The target is azurin from Gammaproteobacteria.

Target sequence: MKFLYCGCLLLILIPSNVYADSCNIEVKVGDNMNFVPTALEVSATACKTVTINLTHTGTFPRNAMGHNWVLSTTENAQATAQDGWSAGLENQYLKSGDPRVIASTKIIGGGEGDSVSFNLSDLKVGGDYTFFCSFVGHFAMMQGKFTIIE

Starting binder sequence: QESKKDEKEFQKAFMKFQKKVQKAMENNNPDEAIKLIKDFAKKNGAGEIYKAVAKQLKFLKNGKSFFYAIQALFQDIFFYIMKKMKKKKKQ

Here is the predicted structure of the unmutated complex.
Amino acid sequence: MKFLYCGCLLLILIPSNVYADSCNIEVKVGDNMNFVPTALEVSATACKTVTINLTHTGTFPRNAMGHNWVLSTTENAQATAQDGWSAGLENQYLKSGDPRVIASTKIIGGGEGDSVSFNLSDLKVGGDYTFFCSFVGHFAMMQGKFTIIE
Amino acid sequence: QESKKDEKEFQKAFMKFQKKVQKAMENNNPDEAIKLIKDFAKKNGAGEIYKAVAKQLKFLKNGKSFFYAIQALFQDIFFYIMKKMKKKKKQ
């Protein structure tokens, strides 16, 4: 049975000048309560839809070191996080139907991943946006800047 | 003026609380650190924050991530209680 070996070798068919996919963004979270990177930049002319691919590279379980990626305006970020704490882990520590949440992944634990896609049409070039983890007690250390450029 | 006085008194109490937790951690006593956080949170109307983080703190208590969890939690508890104090004064 040799087809398993062929599947892995077909992932890289194009020379070294292949475009980075600026509309599919990789974000890592971990056991040190961190985002990597802490600043994201997307072009509104290059992207109408953005996908965030969140990966937890740690080993701790979801209920002890769970993380998500939640996008809001910077003005709303802290209140959105705080208002979600009573919603519990089962509801991703987010208030149900919270209009301040632009996009969110679910909360994931070590070794897991989740993705979210959203349109830039309701956002503004140069707008003030923050991404954060809504897991209770994480907001202060787990924030980053989401910037939209032309 | 009255809200400024209340905020100053809370800030002093919070600094004392932080020092007690730091001492417990320096003495390798994470169980005491967790107890101090529980008691402070309940006393100051933040018991729901402790309920939500209790499992996390107990899981992390013997590792490096405990320090990170404590530092983030200090800030979250501080701002949560300050927000409640300001809301009460508006009424």

Nothing here has been tested in the lab: all structures and effects on binding are computed predictions.

## Mutant 1: A69L

A69L is predicted to bind more tightly than the starting design. Ala69, on the binder's fourth helix, only grazes target Met33, whereas leucine packs against both Met33 and Gly137. The larger nonpolar side chain probably fills space that alanine leaves empty. Binder Gln56 also gains contact with target Phe135 and a hydrogen bond to the Val136 backbone. Leu69 is kept.

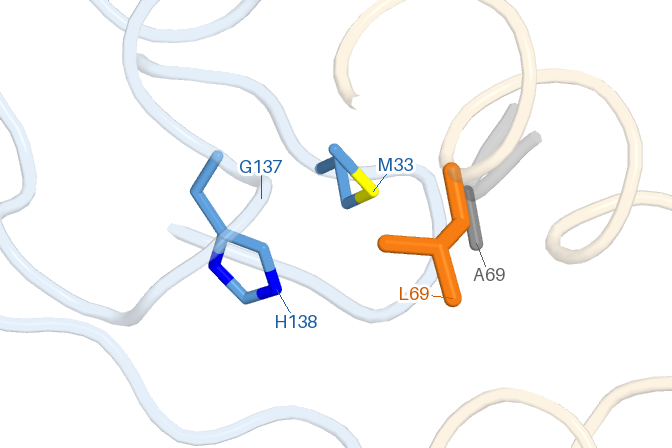
A69L beside target Met33, Gly137 and His138, with the old side chain gray, the new one orange and target residues blue. Here and below, any dashes link polar atoms that lie close in one sampled model; the description keeps to bonds found in a majority of the models.

## Mutant 2: Y68N

Y68N outperforms the best design so far in silico. Binder Tyr68 rests against target Asn32 and Met141. Asparagine keeps the Met141 contact and hydrogen-bonds to the Asn32 backbone. A small amide may suit this exposed loop backbone, at least with the binder's present neighbouring residues. Asn68 is carried forward.

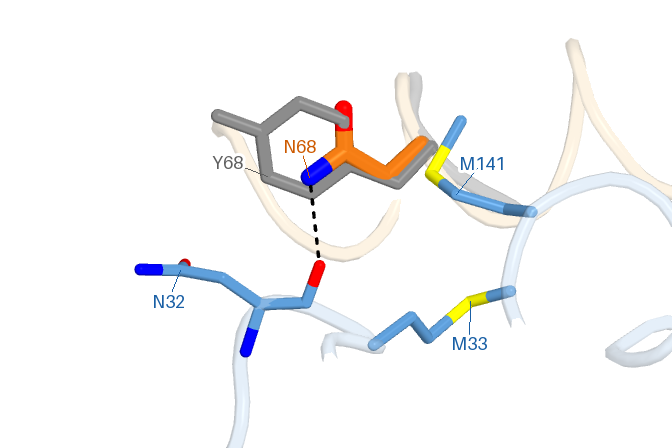
Y68N with target Asn32, Met33 and Met141.

## Mutant 3: S65A and A72S

Together, S65A and A72S score far above the best design so far. Binder position 65 gives up its hydrogen bond to the target's Asp31 backbone, leaving only light contacts. At position 72, where alanine merely brushes the target, serine hydrogen-bonds to the backbone of target Gly137 and Met141.

Binder Asp76 trades its backbone hydrogen bond with target Gly137 for bonds with Phe139 and Ala140, and binder Lys83 gains one to target Gln82. The richer network along the target's backbone plausibly explains the gain, though neither mutation is tried alone. Both are kept.

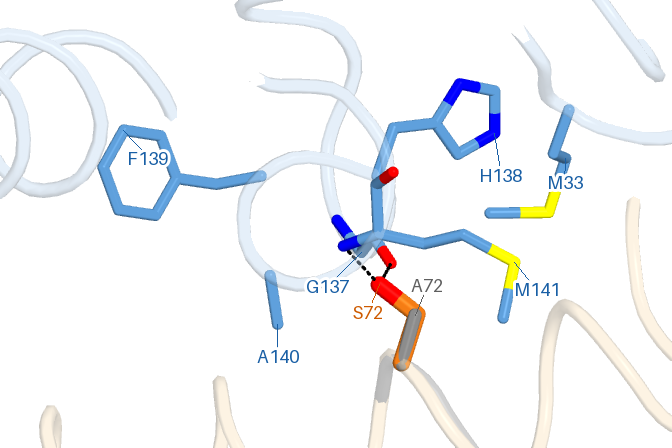
A72S with target Met33 and the stretch from Gly137 to Met141.

## Mutant 4: Q56P and K83S

The mutant carrying Q56P and K83S is expected to be a stronger binder than the best design so far. On the binder's third helix, Pro56 retains glutamine's packing against target Ala64 and Phe135 but loses its hydrogen bonds to Val136 and His138. Binder Ser83 still hydrogen-bonds to target Gln82, without lysine's salt bridge to target Asp83. Binder Ala65 now packs against target Phe60.

Compact side chains may let the surfaces sit closer, but the contacts do not clearly explain the gain. Both mutations are carried forward.

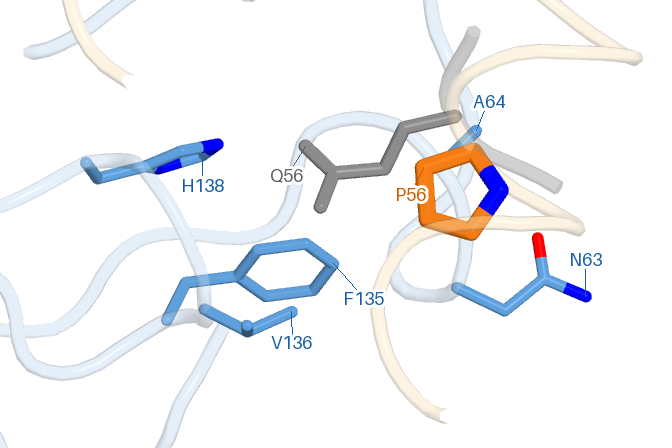
Q56P with target Asn63, Ala64, Phe135, Val136 and His138.

## Mutant 5: S72T and D76Y

S72T with D76Y underperforms the best design so far by a wide margin in silico. No reliable bound structure emerges, so the new contacts are unknown. Binder Ser72 and Asp76 normally hydrogen-bond to the target's backbone from Gly137 to Met141. Threonine's extra methyl or tyrosine's bulky, uncharged ring could disrupt that fit. Neither is kept.

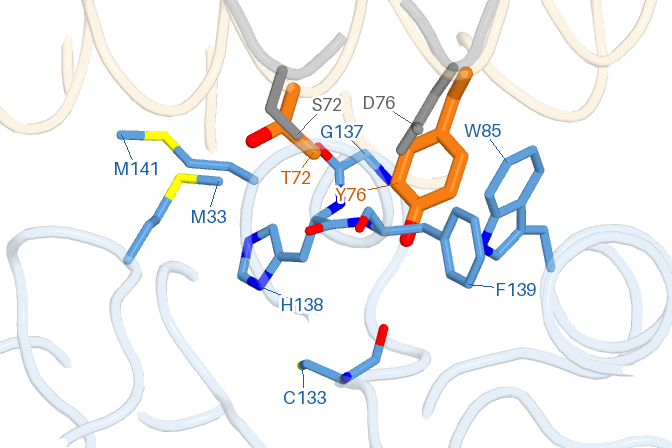
D76Y and S72T laid onto the earlier design's pose, near target Met33, Trp85, Gly137, His138, Phe139 and Met141.

## Mutant 6: F59I and F79L

F59I plus F79L scores about level with the best design so far. Binder Phe59 lies against target Phe60, Pro61 and Ala64, while the smaller isoleucine retains only Ala64, which binder Leu60 now also reaches. At binder position 79, a backbone hydrogen bond with target Gln82 gives way to packing against Gln78. Neither ring seems essential, and the pair is not adopted.

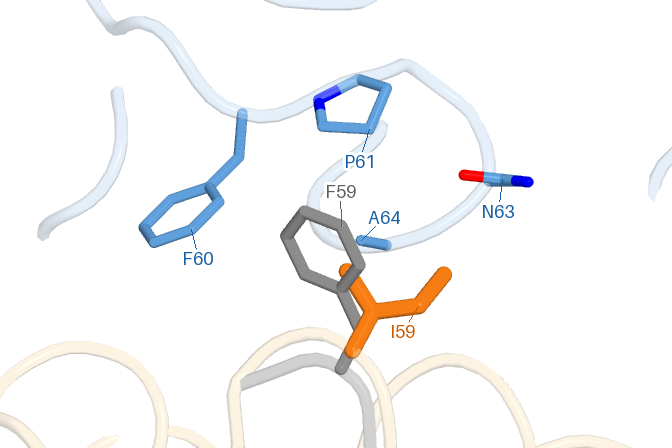
F59I with target Phe60, Pro61, Asn63 and Ala64.

## Mutant 7: N68Y

Restoring tyrosine with N68Y leaves predicted binding essentially unchanged from the best design so far. The binder loses its hydrogen bond to the target's Asn32 backbone, but the ring packs against Asn32, Met33 and Met141. Asparagine's earlier advantage thus seems to depend on the rest of the binder, which has since changed. Asn68 stays.

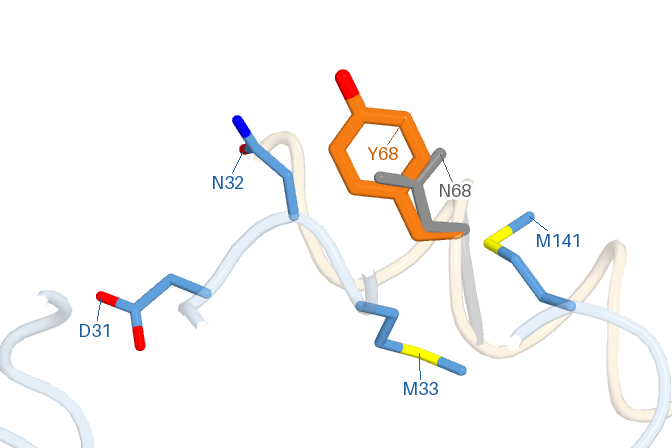
N68Y with target Asp31, Asn32, Met33 and Met141.

## Mutant 8: I49L and F59I

With I49L and F59I, the binder is expected to be about as strong as the best design so far. Binder Leu49 keeps isoleucine's contact with target Trp85 and adds Val136. Ile59 again loses target Phe60 and Pro61 as binder Leu60 picks up Ala64, and binder Asn68 loses its hydrogen bond to target Asn32. Gains and losses may cancel, and neither mutation is kept.

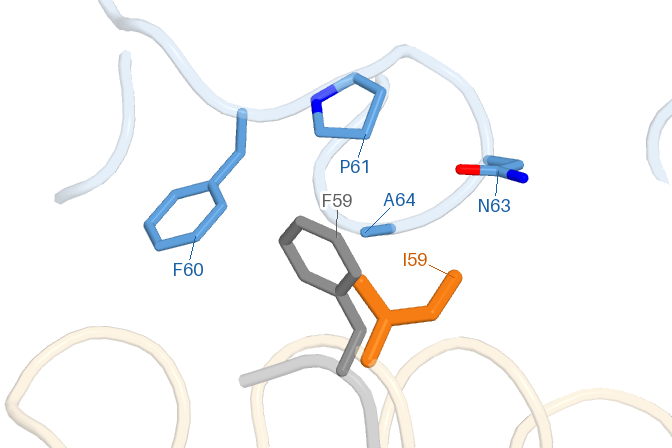
F59I beside target Phe60, Pro61, Asn63 and Ala64.

## Mutant 9: A65K and D76T

A65K combined with D76T is predicted to bind much more weakly than the best design so far. Binder Lys65 lies against target Asp31 and Asn32, where alanine packs on Phe60. Binder Thr76 still touches target Trp85 and Gly137, but a backbone hydrogen bond to Gly137 replaces aspartate's bonds to His138, Phe139 and Ala140.

The binder's third helix also changes partners, losing target Trp85 and Phe135 and adding contacts at Phe60, Ala64 and Met65. A neutral hydroxyl probably cannot anchor the binder as a carboxylate does, although the long lysine may contribute. Both are discarded.

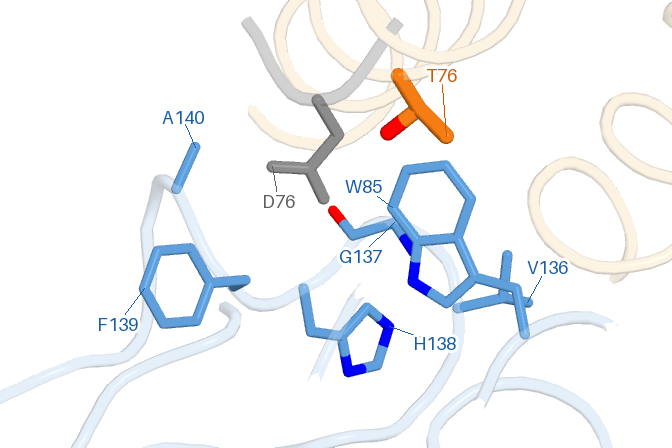
D76T with target Trp85 and the stretch from Val136 to Ala140.

## Mutant 10: L73N

L73N scores far below the best design so far. At binder position 73, leucine and asparagine alike only skim target Gly137, so the contacts do not explain the drop. One possibility is that a strongly polar amide upsets the binder's own packing. Leu73 stays.

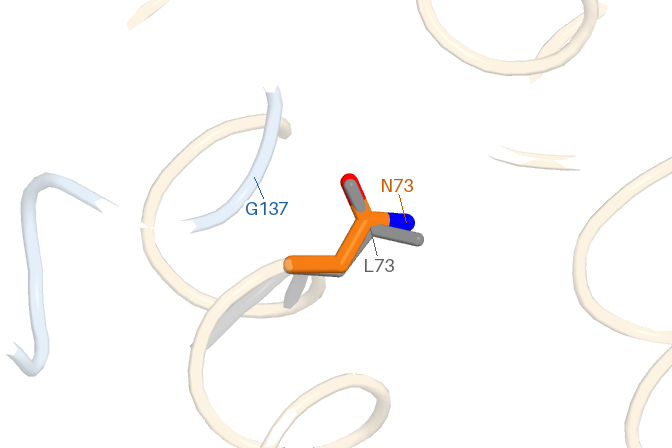
L73N next to target Gly137.

## Mutant 11: F59I and K64Q

F59I paired with K64Q performs on a par with the best design so far in silico. Binder Ile59 holds on to target Ala64 alone, and Gln64 has only a glancing contact with target Asn32, against which lysine packs. The lost contacts appear to matter little. Neither mutation is adopted.

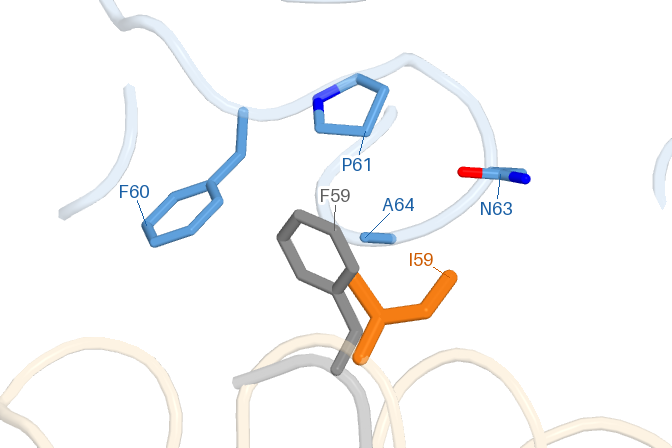
F59I alongside target Phe60, Pro61, Asn63 and Ala64.

## Mutant 12: A33T and F59I

Predicted binding hardly moves from the best design so far with A33T and F59I. Position 33, on the binder's second helix, makes no lasting target contact as either residue. Ile59 once more gives up target Phe60 and Pro61 while keeping Ala64, suggesting that this spot tolerates a smaller nonpolar residue. The pair is set aside.

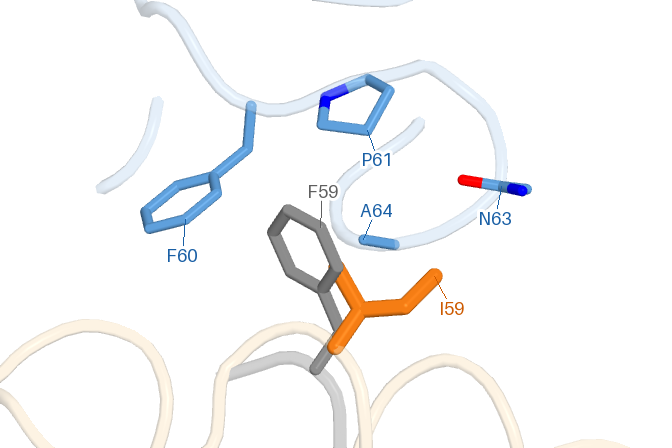
F59I near target Phe60, Pro61, Asn63 and Ala64.

## Mutant 13: F59L and L73T

F59L with L73T is predicted to bind about as tightly as the best design so far. Binder Leu59 exchanges target Phe60 and Pro61 for Asn63 and keeps Ala64, which binder Leu60 also contacts. Binder Thr73 goes beyond leucine's light touch, packing against target Gly137 with a hydrogen bond between their backbones. Threonine's methyl group may preserve nonpolar packing that asparagine cannot. Neither mutation is kept.

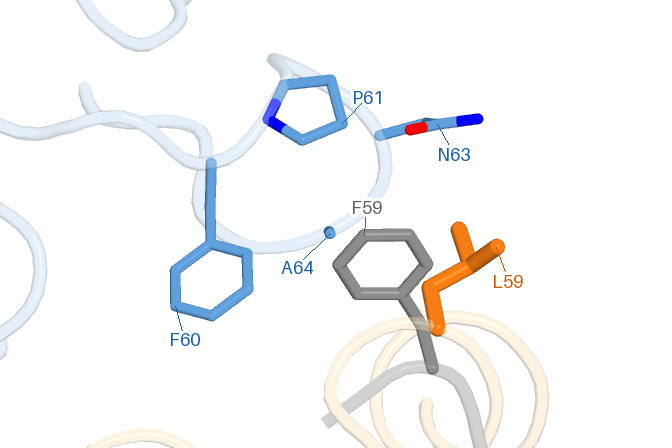
F59L with target Phe60, Pro61, Asn63 and Ala64.

## Mutant 14: P56R and D76T

The combination of P56R and D76T is expected to be a far weaker binder than the best design so far. The complex is too uncertain to read new contacts from. A long, charged arginine may fit poorly where binder Pro56 meets target Ala64 and Phe135, and Thr76 lacks the carboxylate that grips the target's backbone. Either could be responsible, and both are dropped.

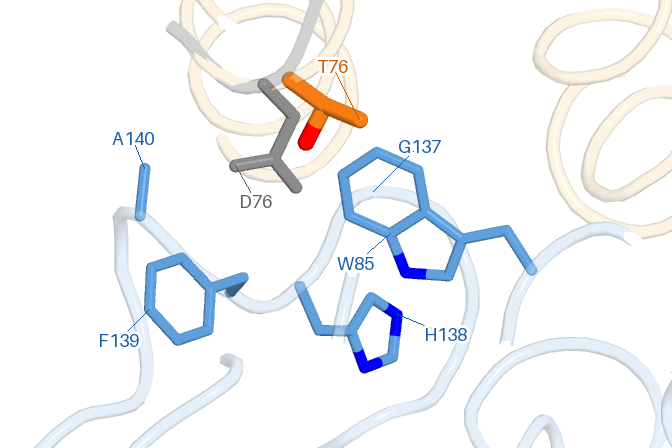
D76T laid onto the earlier design's pose, with target Trp85 and Gly137 through Ala140.

## Mutant 15: N68K and Q75T

N68K and Q75T together score roughly the same as the best design so far. Binder Lys68 preserves asparagine's hydrogen bond to the target's Asn32 backbone and its Met141 contact, adding packing against Asn32 and Met33. Binder Thr75, like glutamine, rests on target Ala140. Binder Ala52 gains target Tyr93, while Ala65 loses target Phe60 and Ser72 loses its bond to Met141. These changes may offset each other, and neither mutation is kept.

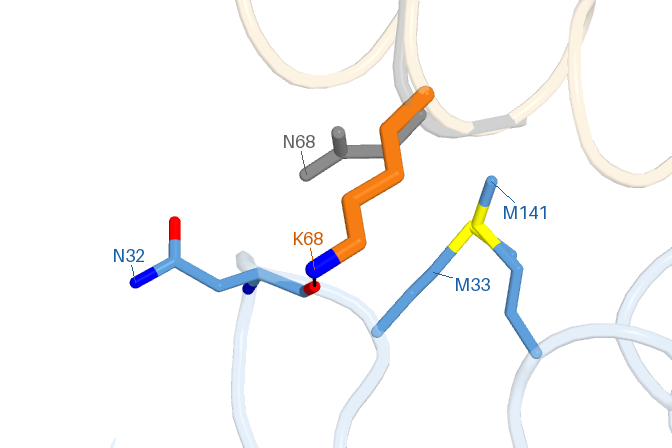
N68K with target Asn32, Met33 and Met141.

## The resulting design

The best design overall is mutant 4, which carries Q56P, S65A, Y68N, A69L, A72S and K83S. It is predicted to bind far more tightly than the starting design, with a confidently modelled interface.

Final binder sequence: QESKKDEKEFQKAFMKFQKKVQKAMENNNPDEAIKLIKDFAKKNGAGEIYKAVAKPLKFLKNGKAFFNLIQSLFQDIFFYIMSKMKKKKKQ

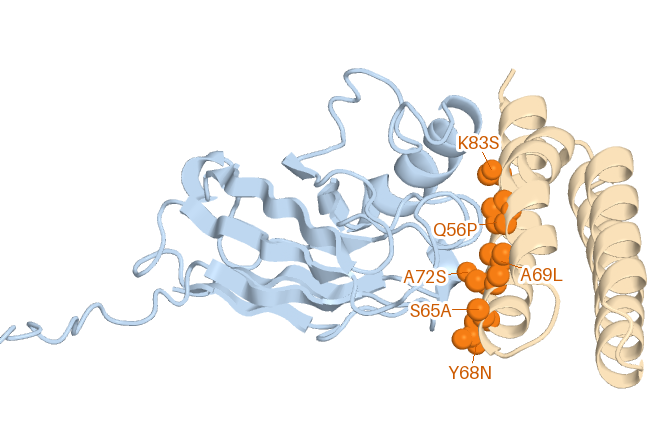
The final complex, with the target pale blue, the binder pale orange and side chains that differ from the start as orange spheres.

## What this target wants from a binder

The predictions favor small polar side chains facing the target's backbone from Gly137 to Met141: serine at binder position 72 and aspartate at 76. Every mutant that replaces Asp76 is predicted to bind much more weakly, though each also carries another mutation.

Around this polar centre, they favor nonpolar packing. Binder Leu69 covers target Met33 and Gly137, while compact Pro56 and Ala65 sit against target Phe135 and Phe60, respectively. Binder Ile49 and Tyr80 on target Trp85, Ala52 and Val53 on Val136, and Leu60 on Phe60 and Met65 extend the modelled interface, though they are little explored or untested.

Other binder positions look permissive. Position 59 accepts phenylalanine, isoleucine or leucine, position 68 accepts asparagine, tyrosine or lysine, and position 83 can do without its salt bridge. The predictions argue against asparagine at 73 and against replacing Asp76. More tentatively, they also disfavor long, charged side chains at 56 and 65 and threonine at 72.